Researcher: The target is the 4'-phosphopantetheinyl transferase Sfp from Streptomyces, and the binder is a nanobody.

Target: MSAAAVVGGDPVTGTADVWLLPEHAIDAFAAECGGEGLLSEDERTRMARLLRPADRKRFLARRMLCRFALSARTGRPLGEWRFTIAPHGRPEPEPGTDGLRFSLADTRGLVVCAVTAGRACGIDVEQTSVSAESAHHISRFFASEELLELSALDPDALVARVGELWVLKEAYLKAQGTGLHRSLAGFSFAPRGPTGAGRITVRDSVRPGAWTFELFRPGPDHLVALAVEGDDRAAVRQTWLTGSGKPTDPRRGDGP

Starting design: DVQLVESGGGLVQPGGSLRLSCAASGRAFEGRVMGWFRQAPGKEREFVVAINFLGSTDDAVSLEGRFTISRDNAKNTVYLQINSLRPEDTAVYYCASSRSRSLSGAGFEENYEYWGQGTLVTVSS

Predicted complex (target, then binder):
Amino acid sequence: MSAAAVVGGDPVTGTADVWLLPEHAIDAFAAECGGEGLLSEDERTRMARLLRPADRKRFLARRMLCRFALSARTGRPLGEWRFTIAPHGRPEPEPGTDGLRFSLADTRGLVVCAVTAGRACGIDVEQTSVSAESAHHISRFFASEELLELSALDPDALVARVGELWVLKEAYLKAQGTGLHRSLAGFSFAPRGPTGAGRITVRDSVRPGAWTFELFRPGPDHLVALAVEGDDRAAVRQTWLTGSGKPTDPRRGDGP
Amino acid sequence: DVQLVESGGGLVQPGGSLRLSCAASGRAFEGRVMGWFRQAPGKEREFVVAINFLGSTDDAVSLEGRFTISRDNAKNTVYLQINSLRPEDTAVYYCASSRSRSLSGAGFEENYEYWGQGTLVTVSS
């Protein structure tokens, strides 16, 4: 039986939900979600090994955010989620959620989580400061078509584009679950026009397939990339968690 | 054949500075997040700071900018500049290489594949 049966038949089932939790909102979010009380014994034990309160706060934020995001999608209570821990420390939801996929990323100032139904997904977030030296160095590991695009850009545009390519490539590889096993040169994103408008597309002869990508700046310091499996344009719903108890998004309204 | 070798530790006075270095094998360095951890006597090892291949960084919030990480991608080397040293900074400092290119989760030891032997920093009290 398909575990990812379409719920309701409206765009919610095809929609990728993206939840954004700024660092300054973590305490209020935790207070509303139940804080440490939501964690399993294994998670509490792991958190207790973190010596600094700020590190514990980030750990808690990540574990609560994935619970919240899955509950918003399914209607299940926050306390019902169980996780197994993958070898690299990433939580995986128990099978009772057949077909749900999620991806979690964080950096200084921001935690993000993406949830989809039946479609592989990956999300990555990076801070926007990149030195020109670092940009030139890492670009040597990109695909030839991407190097051609970069070679035509002035220095500031090159640095910005390397950052975009980096976070897009990371989101894509996260969605595939391949990590360091795939070369960054093994697939290529199409050049962007001068305005950056239009669809983001990838060419990947080793792993052909249709993908939807989004690239956005949730604030001045962050760049986020989302990769979702599928040829049809998936709607992407972004919601900021402000700590007021219910997420509100002036652009899209409350998520489910 | 994979190695991370820290150097630059030693005895310093309070208020002083140190620069630690970590020389890495290419497989342990290229594309990877690199991090510094430390372990004070009798304590668990704790995250200090990490840097990705682009030069973006993430640190333990409580360190207040006294610890600056940098990397030299041409030399496969990561540095930790420690300023305004205090007695509580006394620890063995470890260089580590992540399984990931992303800073996500960089503060969690489980995400690091390769570790150096450590270099001791002692701040006199």

How does it sit?

Modeller: Mainly through CDR2 and CDR3. Numbering each chain sequentially, binder Phe53 and Leu54 lie against target Ile138 and Trp166, Arg101 pairs with target Glu170, and Ser104 and Gly105 hydrogen-bond to target Asp106. All structures and outcomes here are predictions, untested by experiment.

Researcher: What about serine 104 to leucine with glycine 105 to asparagine, both at target Asp106?

Modeller: The pair ranks far lower. Leu104 rests against target Arg62 and Asn105 reaches target Gly89, but the bonds to Asp106 vanish, probably loosening CDR3.

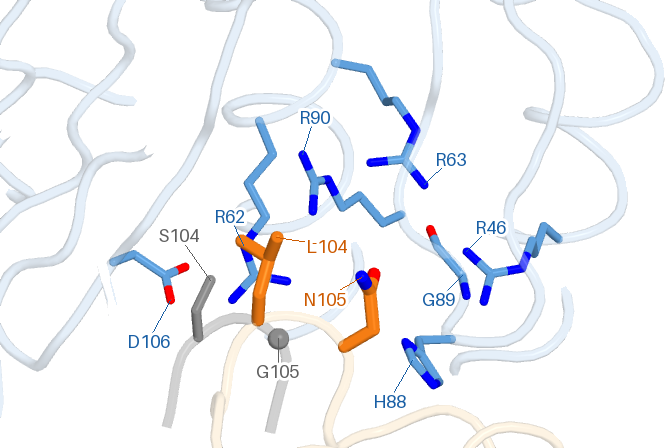
Serine 104 to leucine and glycine 105 to asparagine near target Arg62, Gly89 and Asp106, with old side chains gray, new ones orange and target residues blue. Only one of the repeated predictions is pictured each time, with dashes for its possible hydrogen bonds; the text counts only contacts that most of the models share.

Researcher: And serine 56 to asparagine, in CDR2?

Modeller: The serine bonds to target Ser129's backbone. The ranking holds level, although the longer amide also reaches target Gln127.

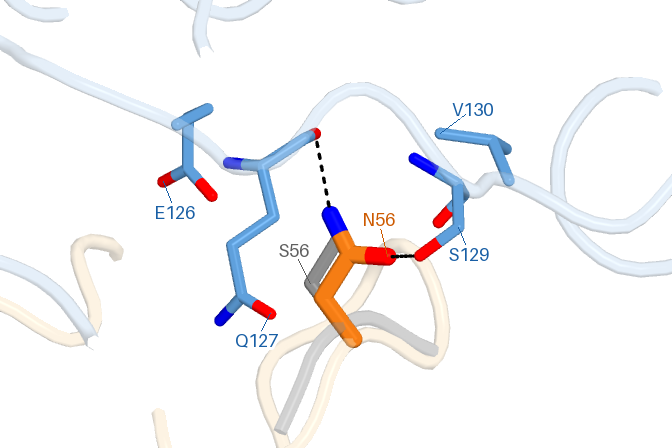
Serine 56 to asparagine near target Gln127 and Ser129.

Researcher: Take glycine 31 to leucine, arginine 99 to phenylalanine and glycine 107 to leucine together.

Modeller: Gly31 in CDR1 grazes target Trp166; in CDR3, Arg99 grazes target Leu180 and Gly107 has no lasting partner. The trio comes out ahead in the prediction and becomes the working design. Leu31 meets target Phe141, Trp166 and Leu184, Phe99 meets target His88, and Leu107 meets target Asp55 and Arg58. Covering unused surface probably helps, though no mutation can be singled out.

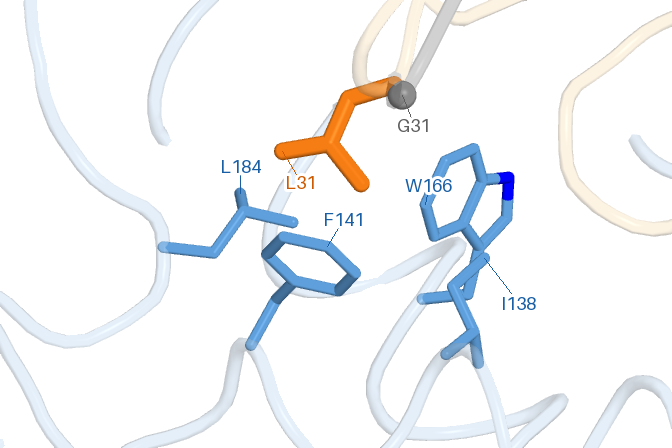
Glycine 31 to leucine near target Phe141, Trp166 and Leu184.

Researcher: Aspartate 59 to phenylalanine, with serine 104 to histidine?

Modeller: Asp59 in CDR2 forms a salt bridge with target Arg108, and Ser104 bonds to target Arg62 and Asp106. This is expected to hurt badly. Phe59 only skims the target and His104 leans on target Leu104, so both lose polar partners, a likely cost.

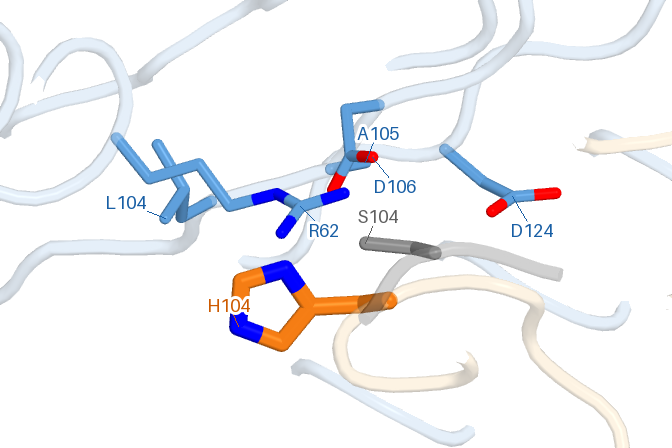
Serine 104 to histidine near target Leu104 and Asp106.

Researcher: What does threonine 57 to leucine do?

Modeller: This CDR2 threonine now just brushes target Gln127. The prediction hardly moves. Leucine brushes it too, apparently finding little to bury.

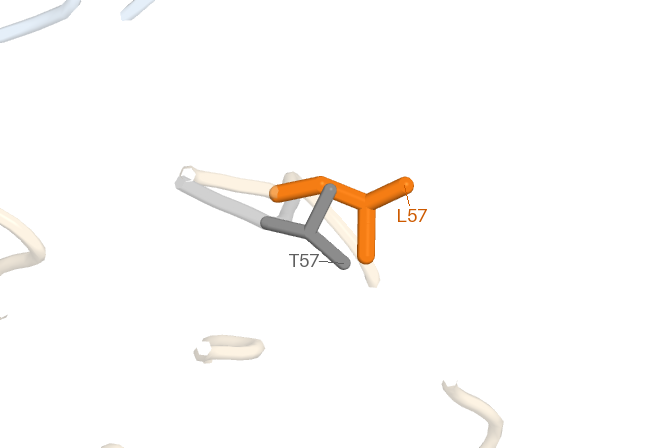
Threonine 57 to leucine, with no target residue close enough to draw.

Researcher: In CDR3, leucine 103 to isoleucine and glutamate 110 to aspartate?

Modeller: Leu103 skims target Asp106 and Glu126, while Glu110 pairs with target Arg46. The round ranks about the same. Ile103 stays peripheral and Asp110 keeps the salt bridge, suggesting either acid serves.

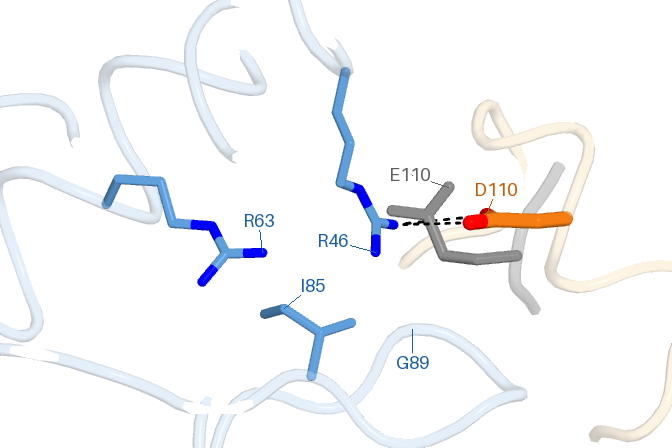
Glutamate 110 to aspartate near target Arg46.

Researcher: Serine 98 to arginine, serine 100 to alanine and glutamate 109 to lysine?

Modeller: These CDR3 serines graze target Leu180 and Glu170 respectively, and Glu109 has no stable contact. Predicted binding is essentially unchanged. Ala100 brushes target Leu180, and the new positive charges find no partner, which may explain the tolerance.

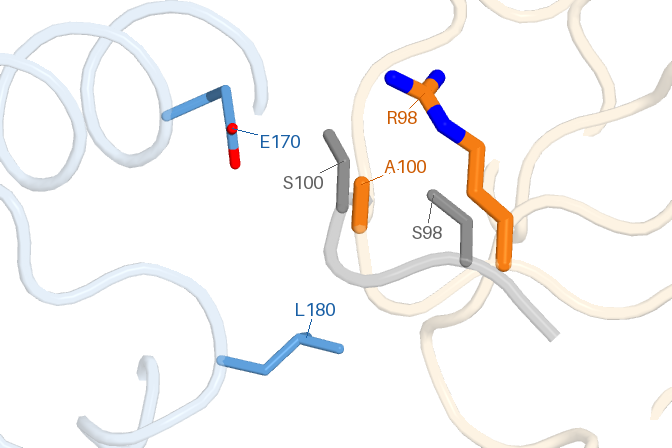
Serine 100 to alanine and serine 98 to arginine near target Glu170 and Leu180.

Researcher: How about serine 104 to tyrosine alone, where the serine bonds to target Arg62 and Asp106?

Modeller: It underperforms in silico. The ring lies against target Phe59, Arg62 and Asp106 without those bonds, and binder Arg32 and Arg101 leave target Leu180. Packing seems a poor substitute for serine's hydrogen bonds along this strand.

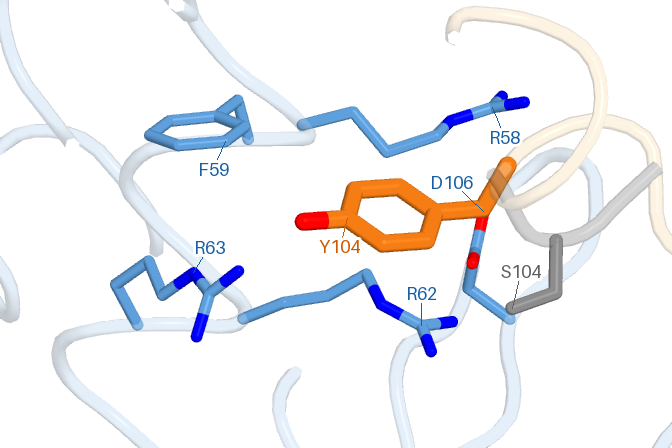
Serine 104 to tyrosine near target Phe59, Arg62 and Asp106, with the old binder overlaid on the new pose.

Researcher: Serine 56 to aspartate?

Modeller: The serine now only brushes target Ser129. The mutant is predicted to bind much more weakly. Asp56 sits near target Glu126, and since the similarly sized, neutral asparagine is tolerated, charge repulsion is the likely cause.

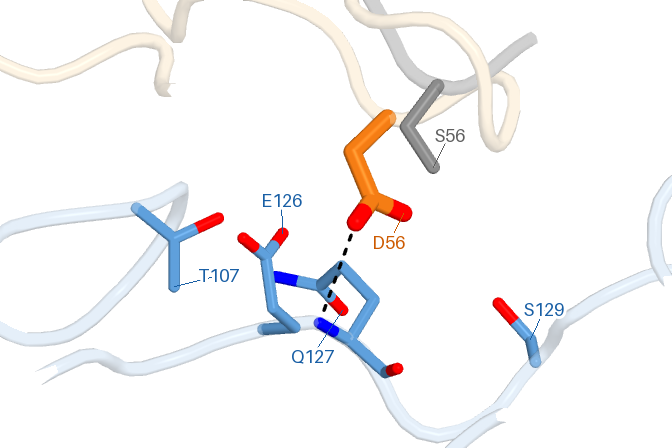
Serine 56 to aspartate near target Glu126 and Gln127.

Researcher: Asparagine 52 to phenylalanine, leucine 107 to asparagine and phenylalanine 108 to serine?

Modeller: Asn52 in CDR2 bonds to target Glu126, Leu107 covers target Asp55 and Arg58, and Phe108 nestles among target Leu50, Phe59 and Arg62. The set falls far behind in the prediction. Phe52 trades its bond for packing, Asn107 bonds to target Asp55's backbone, and Ser108 loses contact. The vacated aromatic site and the lost Glu126 bond are both plausible causes.

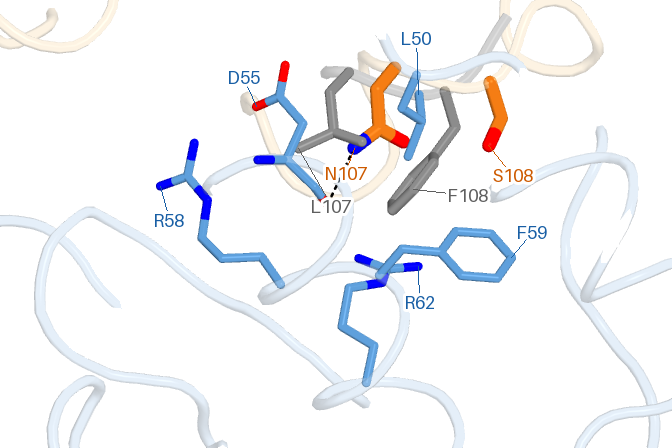
Leucine 107 to asparagine and phenylalanine 108 to serine near target Leu50, Asp55, Phe59 and Arg62.

Researcher: Arginine 32 to proline, threonine 57 to arginine and aspartate 59 to proline?

Modeller: Arg32 in CDR1 rests on target Leu180, Thr57 skims target Gln127, and Asp59 pairs with target Arg108. This ranks much lower. The nanobody shifts: Pro32 meets target Trp166, Pro59 meets target Arg52, Arg57 grazes target Arg108, and binder Leu31 leaves its hydrophobic patch. The prolines may distort the loops, and the salt bridge is gone.

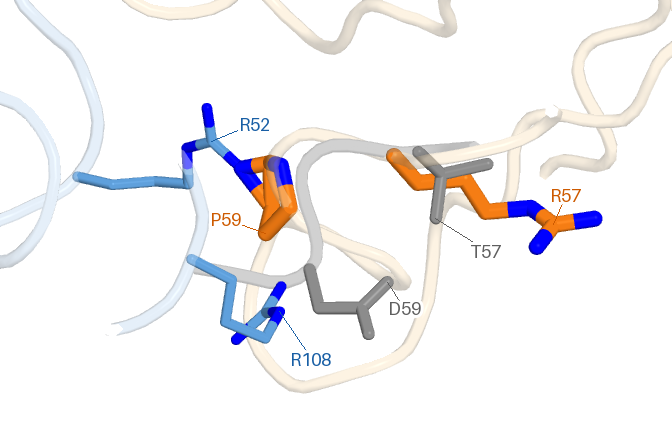
Aspartate 59 to proline and threonine 57 to arginine near target Arg52 and Arg108.

Researcher: Leucine 54 to phenylalanine with serine 104 to isoleucine?

Modeller: Leu54 sits among target Val130, Ile138 and Trp166, its backbone bonded to target Ser134, while Ser104 holds target Asp106. The pair underperforms heavily in silico. In a shifted pose, Phe54 keeps the hydrophobic neighbors but loses the backbone bond, and Ile104 merely packs. Losing the serine's bonds could account for much of this, so phenylalanine's share is unclear.

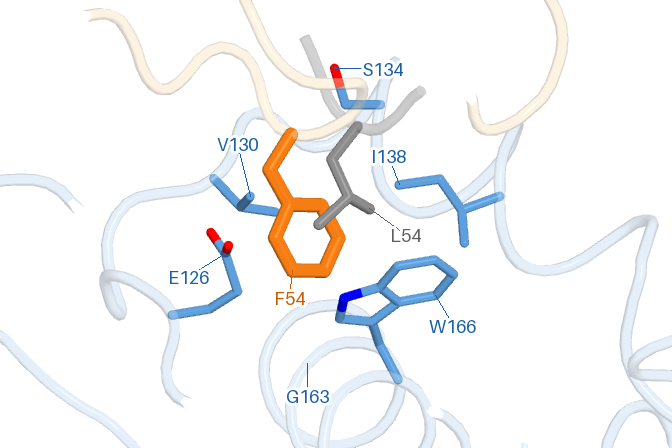
Leucine 54 to phenylalanine near target Val130, Ile138 and Trp166.

Researcher: Serine 98 to isoleucine, leucine 103 to isoleucine and glutamate 109 to aspartate?

Modeller: The first two have only glancing contacts, at target Leu180 and Asp106, and Glu109 has nothing steady. The combination is expected to hurt considerably. Ile98 grazes target His88, Ile103 sits clear, and Asp109 gains a salt bridge to target Arg49. Binder Arg32 and Arg101 slip off target Leu180, but the mutated residues' own contacts don't explain the drop.

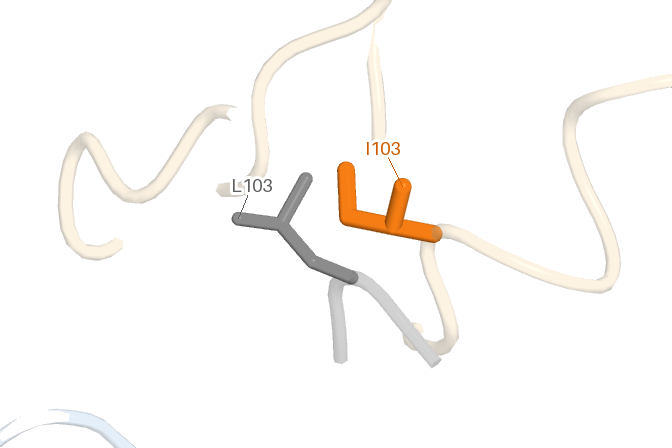
Leucine 103 to isoleucine, with no target residue close enough to draw.

Researcher: Glutamate 30 to aspartate, in CDR1?

Modeller: The glutamate lies against target Phe141. The two rank about level. Aspartate keeps that contact, presumably offering the ring much the same chemistry.

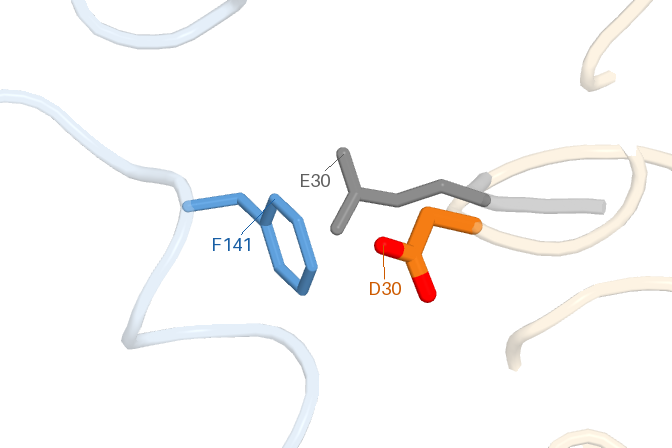
Glutamate 30 to aspartate beside target Phe141.

Researcher: Phenylalanine 53 to glycine with serine 56 to asparagine?

Modeller: Phe53 covers target His137, Ile138, Phe141 and Trp166, and Ser56 brushes target Ser129. The pair outperforms the working design in silico and replaces it. Gly53 makes little contact, while Asn56 bonds to target Glu126, Ser129 and the Gln127 backbone. Asparagine alone made no difference in the starting design, so removing the ring may let CDR2 settle closer, though glycine's own effect isn't isolated.

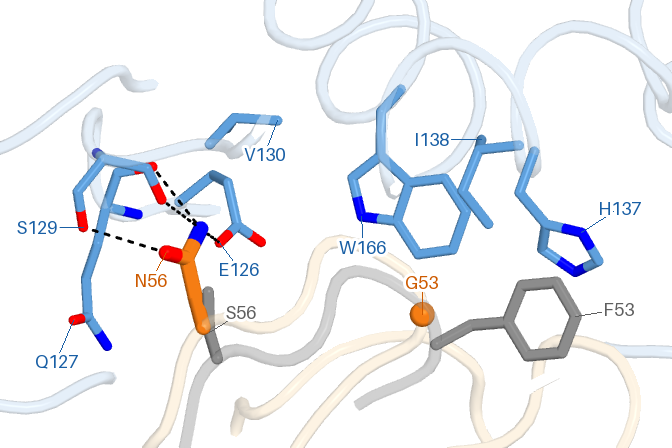
Serine 56 to asparagine and phenylalanine 53 to glycine near target Glu126, Ser129, Ile138 and Trp166.

Researcher: Glutamate 30 to isoleucine, against target Phe141?

Modeller: It is predicted to bind more tightly and is carried forward. The partner stays the same, but a hydrocarbon side chain probably suits that ring better than either acid.

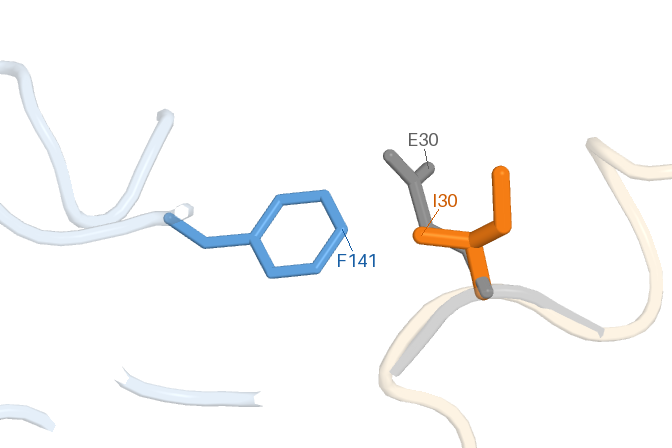
Glutamate 30 to isoleucine beside target Phe141.

Researcher: Leucine 54 to glutamate with phenylalanine 99 to proline?

Modeller: Leu54 fills its site by target Val130, Ile138 and Trp166, whereas Phe99 now just skims target Leu180. The pair comes out far behind in the prediction. The pose moves, leaving Glu54 grazing target Val130 and Pro99 grazing target Trp166. Burying a charge there is probably costly, and proline may also reshape CDR3.

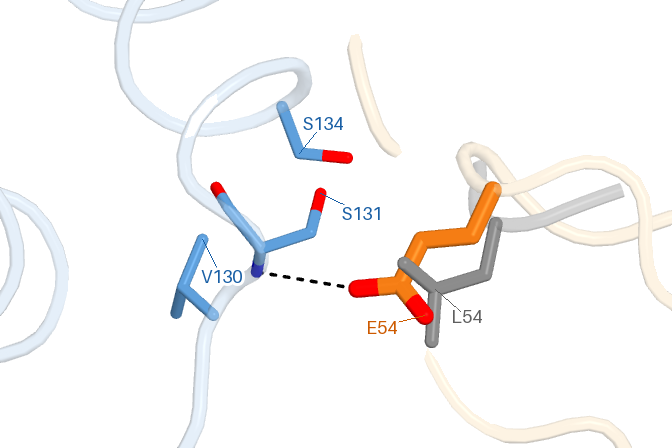
Leucine 54 to glutamate near target Val130, Ser131 and Ser134, with the old binder overlaid on the new pose.

Researcher: Which design is best overall?

Modeller: The one with Ile30, Leu31, Gly53, Asn56, Phe99 and Leu107. It ranks far higher than the start, with a confidently predicted interface.

Final design: DVQLVESGGGLVQPGGSLRLSCAASGRAFILRVMGWFRQAPGKEREFVVAINGLGNTDDAVSLEGRFTISRDNAKNTVYLQINSLRPEDTAVYYCASSFSRSLSGALFEENYEYWGQGTLVTVSS

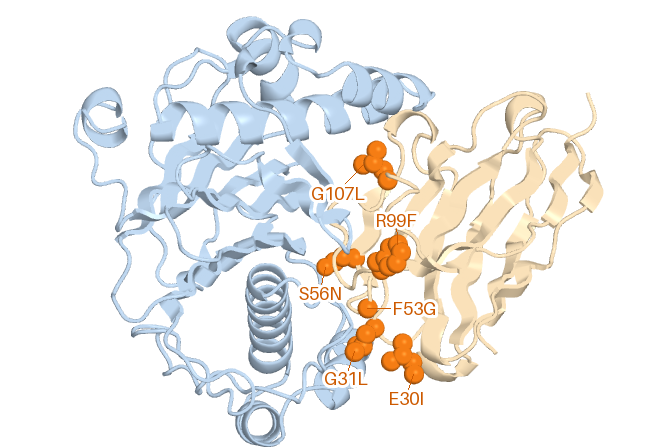
The final complex, with the target pale blue, the binder pale orange and side chains differing from the start as orange spheres.

Researcher: So what does this target want?

Modeller: The predictions favor hydrophobic side chains at binder positions 30, 31 and 54, against the target's Ile138, Phe141 and Trp166 patch, and at 107 and 108, by target Arg58 and Phe59. Position 53 needs no ring, at least alongside Asn56. They favor polar anchors too: binder Ser104 and Gly105 at target Asp106, and neutral amides at 52 and 56 by target Glu126. The best design also keeps binder Arg101, Asp59 and Glu110 paired with target Glu170, Arg108 and Arg46 respectively.

They disfavor replacing binder Ser104 with a bulkier residue or putting an acid at 56. Acid at 54 and prolines in the loops also look risky, though these appear only alongside other mutations.